# Antibody Fv variants against a bacterial DUF4160 protein

The target is a DUF4160 domain-containing protein from bacteria.

Target sequence: MSPTVLRLGAYRFFFYSREESKPHVHVEEGNNTAKFWIEPVELAESHGFTTRKLHKIEQLVEDNVDLILKEWRGFHA

Starting Fv, numbered sequentially along each chain: VH: EVQLVQSGAEVKKPGSSVKVSCKASGGLDFSYSISWVRQAPGQGLEWMGGINLLLDMANYAQKFQGRVTITADESTSTAYMELSSLRSEDTAVYYCARLRLSKTKAEVSWGQGTLVTVSS VL: NFMLTQPHSVSESPGKTVTISCTRSSGDIDNYSVYWYQQRPGSAPTTVIYRYDKRASGVPDRFSGSIDSSSNSASLTISGLKTEDEADYYCQSKDVNPPYEVFGGGTKLTVL

In silico complex, binder last:
């Protein structure tokens, strides 16, 4: 139901549904979750992650943004 | 601007080890990754490996597997590359490089290079 | 693992345009960022292009990057060539499972 885009270490990057037209990605690590916009990369919401960890996760999203955006467009095509 | 400052040139004998340091200065934390790239005289750039501190992972090129160890100390913003069992073919300039990401762009910062000469 | 193939050398006259290709042997070129680096003799590399087509800070707009998914390649284009553009140019890309990076073999640009 929530297709995985990418797994990097303990982090799972995935899409929920096609309800939103603005490109974004969800990230989870254990019980912690976050949502990032992609164009541009920006934190949208978070539950459980520290601010320091969110900064690091933002860097992972930036580094992989081209793949995530390509998969987003394929998922919402 | 992030600057990567590497340790000085070294002359080593075959069979020994070298450990090169790479300190990120200018206030940016060392929270993402550092890659190590070498260049033998007259040759191109060759990736040796890297460390991603967010993922707690180091990865190495197959050619160097078993001879290279990459570590980092976040508290001092310093990465290290240690290459063991040195041979004359390991004579090269060794660079650290860091992908510096910001909200609006990403770019790679390069250290100044460390010449390692392996000779008897 | 994959390879990035570049021409060994290219040359062109001042004021003209040159294009340096970078072809990826396996895996899609558009899955992972392509970077271009300039290296002058005796110096560390510097970034010219990041994320396929974005110019690094201070890089003139006569430098441009592009990709072509059908040929699985990236290109660095330099228009209005100047003698100061004479350097070695490297493309670079990566993979994430496992993480590793690959450099192209490098292209020596001569401005005649």
């Amino acid at each position: 139901m929530s297709p995985t885009v990418l797994r990097l270490g303990a982090y799972r990057f995935f899409f929920y549904s096609r309800e939103e037209s603005k490109p974004h990605v969800h990230v989870e690590e254990g019980n912690n979750t976050a949502k990032f916009w992609i164009e541009p990369v920006e934190l949208a919401e978070s539950h459980g992650f520290t601010t320091r960890k969110l900064h690091k996760i933002e860097q992972l999203v930036e580094d992989n943004v081209d793949l995530i955006l390509k998969e987003w467009r394929g998922f919402h095509a | 601007e992030v600057q990567l400052v590497q340790s000085g040139a070294e002359v080593k004998k075959p069979g020994s080890s070298v450990k090169v340091s790479c300190k990120a200065s200018g206030g940016l934390d060392f929270s993402y990754s550092i890659s190590w790239v070498r260049q033998a005289p007259g040759q191109g750039l060759e990736w040796m490996g890297g460390i991603n501190l967010l993922l707690d992972m180091a990865n190495y090129a197959q050619k160097f597997q078993g001879r290279v160890t990459i570590t980092a100390d976040e508290s001092t913003s310093t990465a290290y590359m240690e290459l063991s069992s040195l041979r004359s073919e390991d004579t090269a300039v060794y660079y650290c490089a860091r992908l510096r990401l910001s909200k609006t762009k990403a770019e790679v910062s390069w250290g100044q290079g460390t010449l390692v000469t392996v000779s008897s | 693992n994959f390879m990035l193939t570049q021409p060994h050398s290219v040359s062109e006259s001042p004021g003209k345009t040159v294009t340096i290709s970078c072809t990826r042997s396996s895996g899609d070129i558009d899955n992972y960022s392509v970077y271009w680096y300039q290296q002058r003799p005796g110096s560390a590399p510097t970034t010219v292009i990041y994320r396929y087509d974005k110019r690094a800070s201070g890089v003139p707009d006569r430098f441009s990057g592009s990709i072509d998914s059908s040929s699985n390649s990236a290109s660095l284009t330099i228009s209005g060539l100047k003698t100061e553009d004479e350097a070695d140019y490297y493309c670079q890309s990566k993979d994430v499972n496992p993480p590793y990076e690959v450099f192209g073999g490098g292209t020596k640009l001569t401005v005649l």

All structures and outcomes here are computed, and none rests on a binding measurement.

1. The first mutation is heavy N52V, in CDR-H2, where the asparagine only grazes target L60. It is disfavored by the calculation, so the starting Fv remains the parent sequence. The variant cannot be placed reliably on the target, which leaves no contacts to explain the result. Possibly a branched, nonpolar valine supports the loop's shape less well.

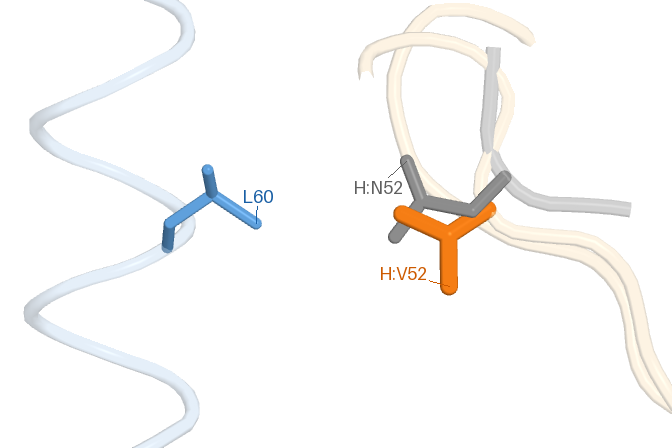
Heavy N52V beside target L60, with the old side chain in gray, the new one in orange and the target's residues in blue. Only one of the repeated predictions is pictured each time, with dashes for its possible hydrogen bonds; the discussion ignores those that don't recur across predictions.

2. Heavy L54D puts an acid in place of a CDR-H2 leucine that rests against target K56 and L60. The calculation disfavors it, and the parent sequence stands. Again no dependable binding mode emerges. Although K56 offers a positive charge, the likely problem is the cost of stripping water from a carboxylate next to the hydrophobic L60.

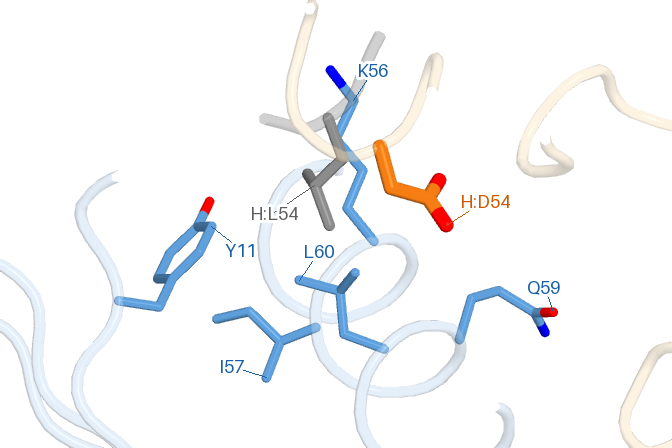
Heavy L54D with target Y11, K56, I57, Q59 and L60.

3. Heavy L54A trims that same leucine, in contact with target K56 and L60, to a methyl group. This is strongly favored and becomes the parent sequence. Alanine still touches both residues. Meanwhile heavy F30 gains contact with target H55 and K56, and heavy S31 with target Q59, although heavy E74 loses its salt bridge to target R52. The smaller side chain probably lets CDR-H1 settle against the helix while keeping position 54 nonpolar.

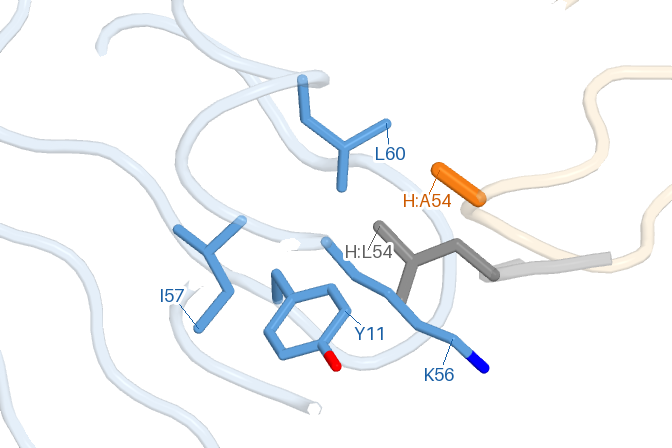
Heavy L54A with target Y11, K56, I57 and L60.

4. In CDR-H3, heavy K103Y replaces a lysine that hydrogen bonds to the backbone of target V41. The calculation has no real preference, so lysine stays. The tyrosine lies against target E39, P40 and V65 and makes a backbone hydrogen bond with E62. In this setting, the new contacts seem to be worth about as much as the one given up.

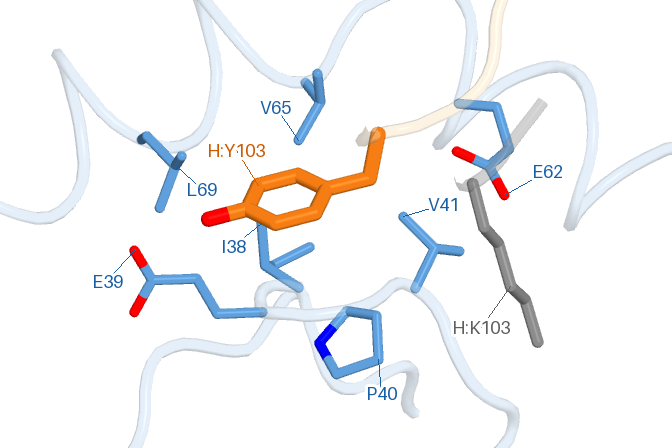
Heavy K103Y among target E39, P40, V41, E62 and V65.

5. Heavy L99R changes a CDR-H3 leucine that has no consistent contact with the target. The mutation is favored by the calculation and is carried forward. Arginine forms a salt bridge with target D63, suggesting that its length and charge put an idle position to use. Elsewhere, heavy M57 meets target G9, and heavy F30 and L101 rest against target Q59, though L101 gives up a backbone hydrogen bond to that residue.

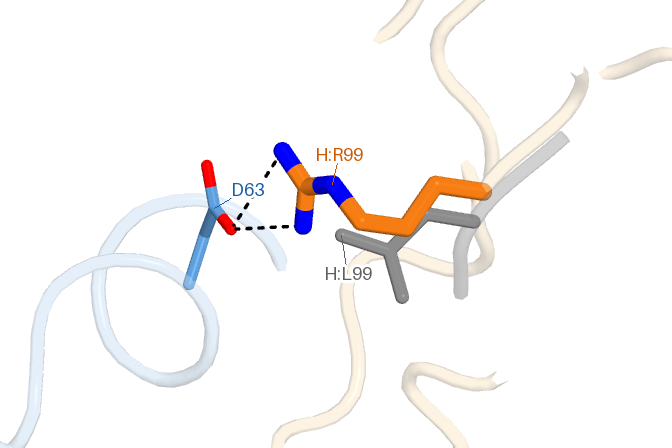
Heavy L99R with target D63.

6. Next is heavy L101Y. This CDR-H3 leucine sits against target Q59 and D63, and its main chain hydrogen bonds to that of D63. Tyrosine is strongly disfavored and is dropped. It contacts target E62, D63 and V65 and makes a backbone hydrogen bond with Q59, but the main-chain bond to D63 is gone. So are the salt bridges from heavy R99 and light K94 to D63, and the contact of heavy K103 with V65. The larger ring appears to disturb the whole arrangement around that aspartate.

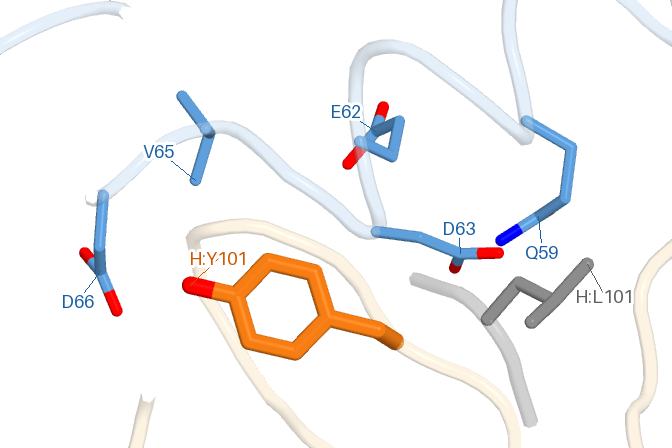
Heavy L101Y with target Q59, E62, D63, V65 and D66.

7. Heavy F30D removes a CDR-H1 ring that stretches along target R52, H55, K56 and Q59. The calculation disfavors the change, and phenylalanine is retained. Aspartate touches only K56 and forms no salt bridge, despite its basic neighbors. Either the lost packing or an unpaired charge could be responsible, and this round alone cannot separate them.

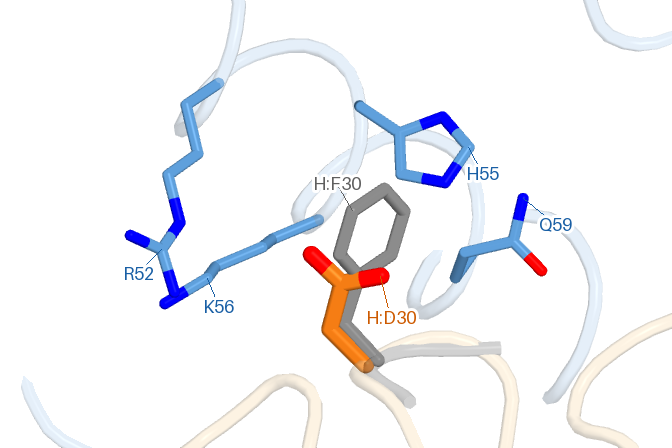
Heavy F30D with target R52, H55, K56 and Q59.

8. Heavy A54D acts on the alanine that touches target L60 in the current parent sequence. It is heavily disfavored, so alanine stays. As in round 2, the complex cannot be modelled with confidence. Aspartate has now fared worse than both a large and a small nonpolar residue, which points to its charge as the difficulty.

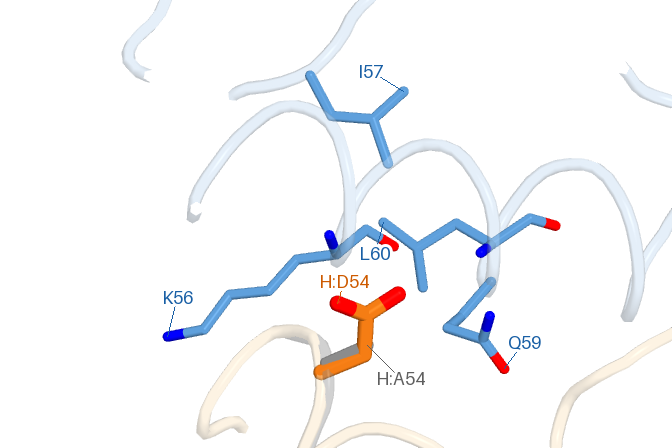
Heavy A54D, laid onto the earlier design's pose, with target K56, I57, Q59 and L60.

9. Heavy K103Y returns, now in a parent sequence that carries heavy R99 and whose lysine leans on target V65. Here the calculation favors it, and it is kept. Tyrosine lies across target E62, V65 and D66, with a backbone hydrogen bond to E62 and a hydrogen bond to D66. The only sequence difference from round 4 is R99, which plausibly positions CDR-H3 so that the ring meets a more useful patch. A neutral mutation can be worth retesting once its loop has changed.

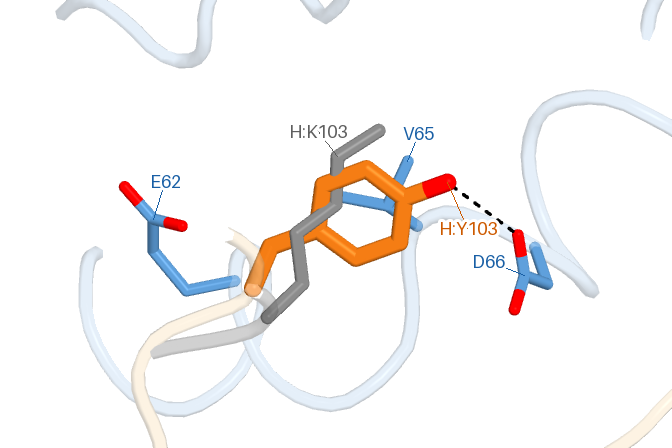
Heavy K103Y with target E62, V65 and D66.

10. Heavy L101K brings a positive charge to the leucine that contacts target Q59 and D63 and shares a main-chain hydrogen bond with D63. The variant is disfavored by a wide margin and set aside. Lysine touches both residues, but loses that bond and gains no salt bridge. Contacts from heavy F30, M57 and Y103 to target Q59, G9 and E62, respectively, also disappear. New ones from heavy S31 and light N31 and S33 apparently cannot make up for a less well seated CDR-H3.

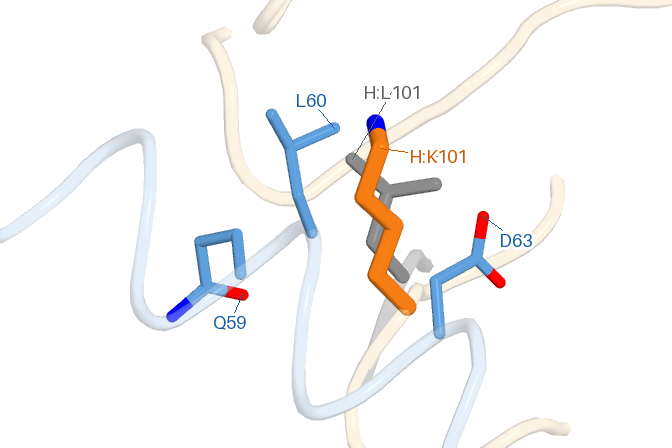
Heavy L101K with target Q59, L60 and D63.

11. Light N31A shortens a CDR-L1 asparagine that touches target L67 and K70 and hydrogen bonds to K70. Favored by the calculation, it joins the parent sequence. Alanine keeps the L67 contact and adds a hydrogen bond between their main chains, while light D28 now nestles against K70. The small residue probably allows a closer approach, and the lost bond may matter little because K70 has acidic partners in the same loop.

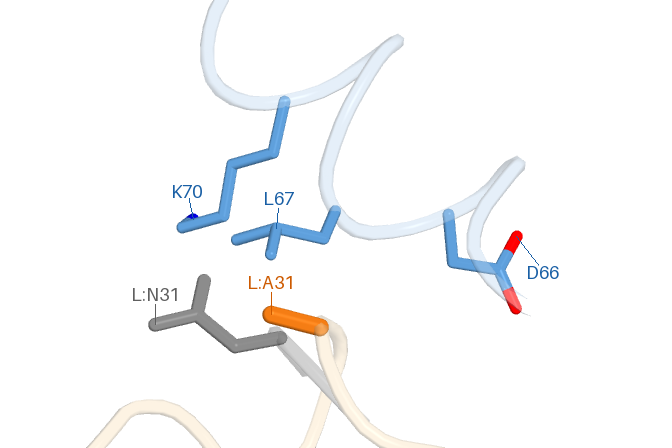
Light N31A with target D66, L67 and K70.

12. Light Y52K exchanges a CDR-L2 tyrosine lying against target D66 for lysine. It is neither favored nor disfavored, and the parent sequence is unchanged. Lysine preserves the contact and adds a salt bridge to D66. The ion pair may only just repay the cost of desolvating and ordering a flexible side chain.

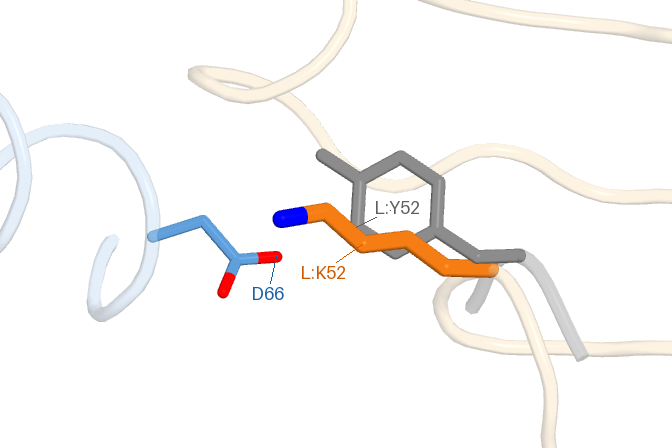
Light Y52K with target D66.

13. Heavy Y103F takes the hydroxyl off the tyrosine that covers target E62, V65 and D66 and hydrogen bonds to D66. The two come out about level, so tyrosine remains. Phenylalanine holds on to E62 and V65 and adds a main-chain bond with E62, but leaves D66. Light R51 gains a salt bridge to D66, while heavy L101 loses its main-chain bond to target D63. These changes may cancel, and the ring seems more important than its hydroxyl.

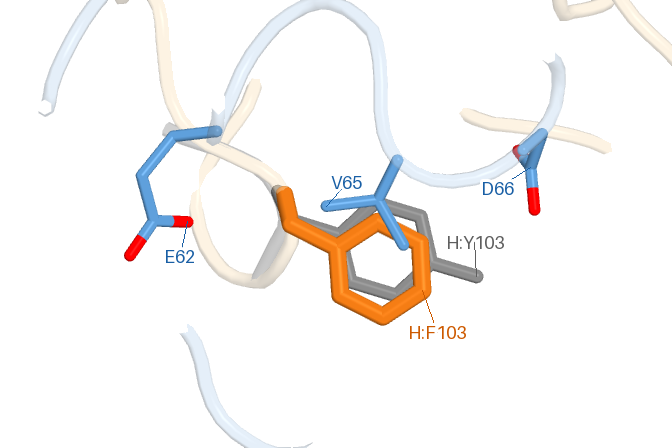
Heavy Y103F with target E62, V65 and D66.

14. Heavy F30M substitutes a flexible nonpolar chain for the ring beside target R52, H55, K56 and Q59. The calculation is essentially indifferent, and the mutation is not adopted. Methionine still reaches R52, H55 and K56, so neither aromaticity nor the Q59 contact looks essential here.

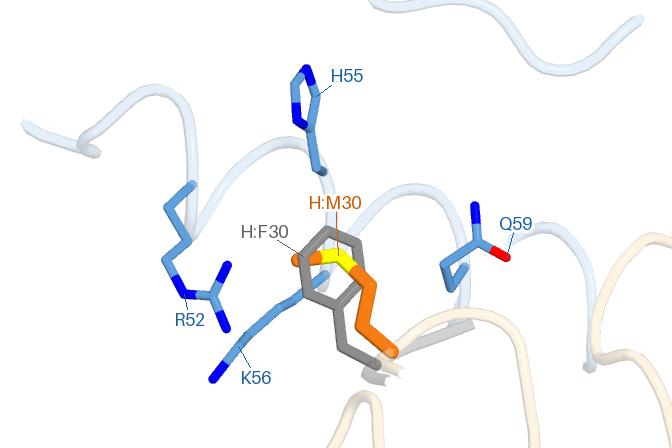
Heavy F30M with target R52, H55, K56 and Q59.

15. Heavy F30S swaps the same ring, with its contacts from target R52 to Q59, for a small polar group. Neither version is clearly favored, and phenylalanine stays. Serine touches only target K56. Heavy Y103 gains a main-chain bond with target E62 as heavy L101 loses its own with target D63. Since serine sheds the same packing as aspartate did in round 7, the penalty there more likely came from the charge.

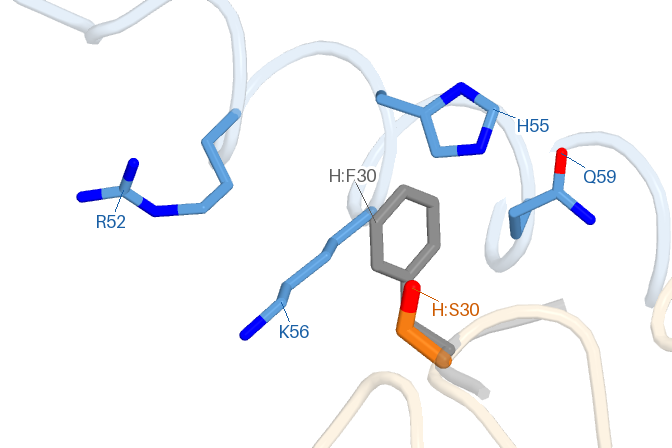
Heavy F30S with target R52, H55, K56 and Q59.

16. Heavy L101R places arginine where leucine meets target Q59 and D63 and bonds to the D63 main chain. The calculation strongly disfavors it, and leucine is kept. Arginine touches only D63, with neither the main-chain bond nor a salt bridge. Together with tyrosine and lysine, it suggests that this site suits a compact nonpolar residue. The missing bond cannot be the whole explanation, because rounds 13 and 15 lose it without penalty.

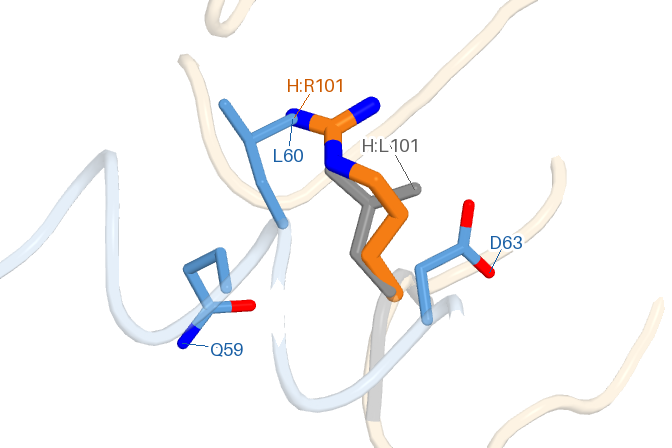
Heavy L101R with target Q59, L60 and D63.

The best design overall is heavy L54A + L99R + K103Y with light N31A. It is strongly favored by the calculation over the starting Fv, and its interface is predicted with confidence.

Final sequence: VH: EVQLVQSGAEVKKPGSSVKVSCKASGGLDFSYSISWVRQAPGQGLEWMGGINLALDMANYAQKFQGRVTITADESTSTAYMELSSLRSEDTAVYYCARRRLSYTKAEVSWGQGTLVTVSS VL: NFMLTQPHSVSESPGKTVTISCTRSSGDIDAYSVYWYQQRPGSAPTTVIYRYDKRASGVPDRFSGSIDSSSNSASLTISGLKTEDEADYYCQSKDVNPPYEVFGGGTKLTVL

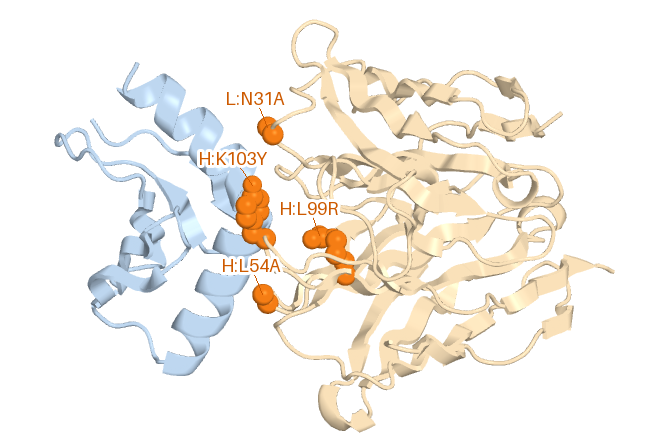
The whole final complex, with the target in pale blue, the binder in pale orange and the side chains that differ from the start as orange spheres.

For this target, the predictions favor a binder that follows the helical surface from R52 to K70, with particular attention to D63. That aspartate takes salt bridges from heavy R99 and light K94, while heavy L101 fits against it and target Q59. Once R99 is present, an aromatic ring at heavy 103 is preferred over target E62 and V65.

On either side, the predictions favor small residues: alanine at heavy 54 against target K56 and L60, and alanine at light 31 against target L67. The modelled interface also includes nonpolar heavy L55 against target L8, Y11 and L60, and acidic light D28 and D30 paired with target K70, though no round tests these positions. Heavy 30 accepts phenylalanine, methionine or serine, and light 52 accepts tyrosine or lysine.

The predictions argue against aspartate at heavy 30 or 54, valine at heavy 52, and tyrosine, lysine or arginine at heavy 101. A nearby opposite charge on the target is not enough to make a charged side chain favorable.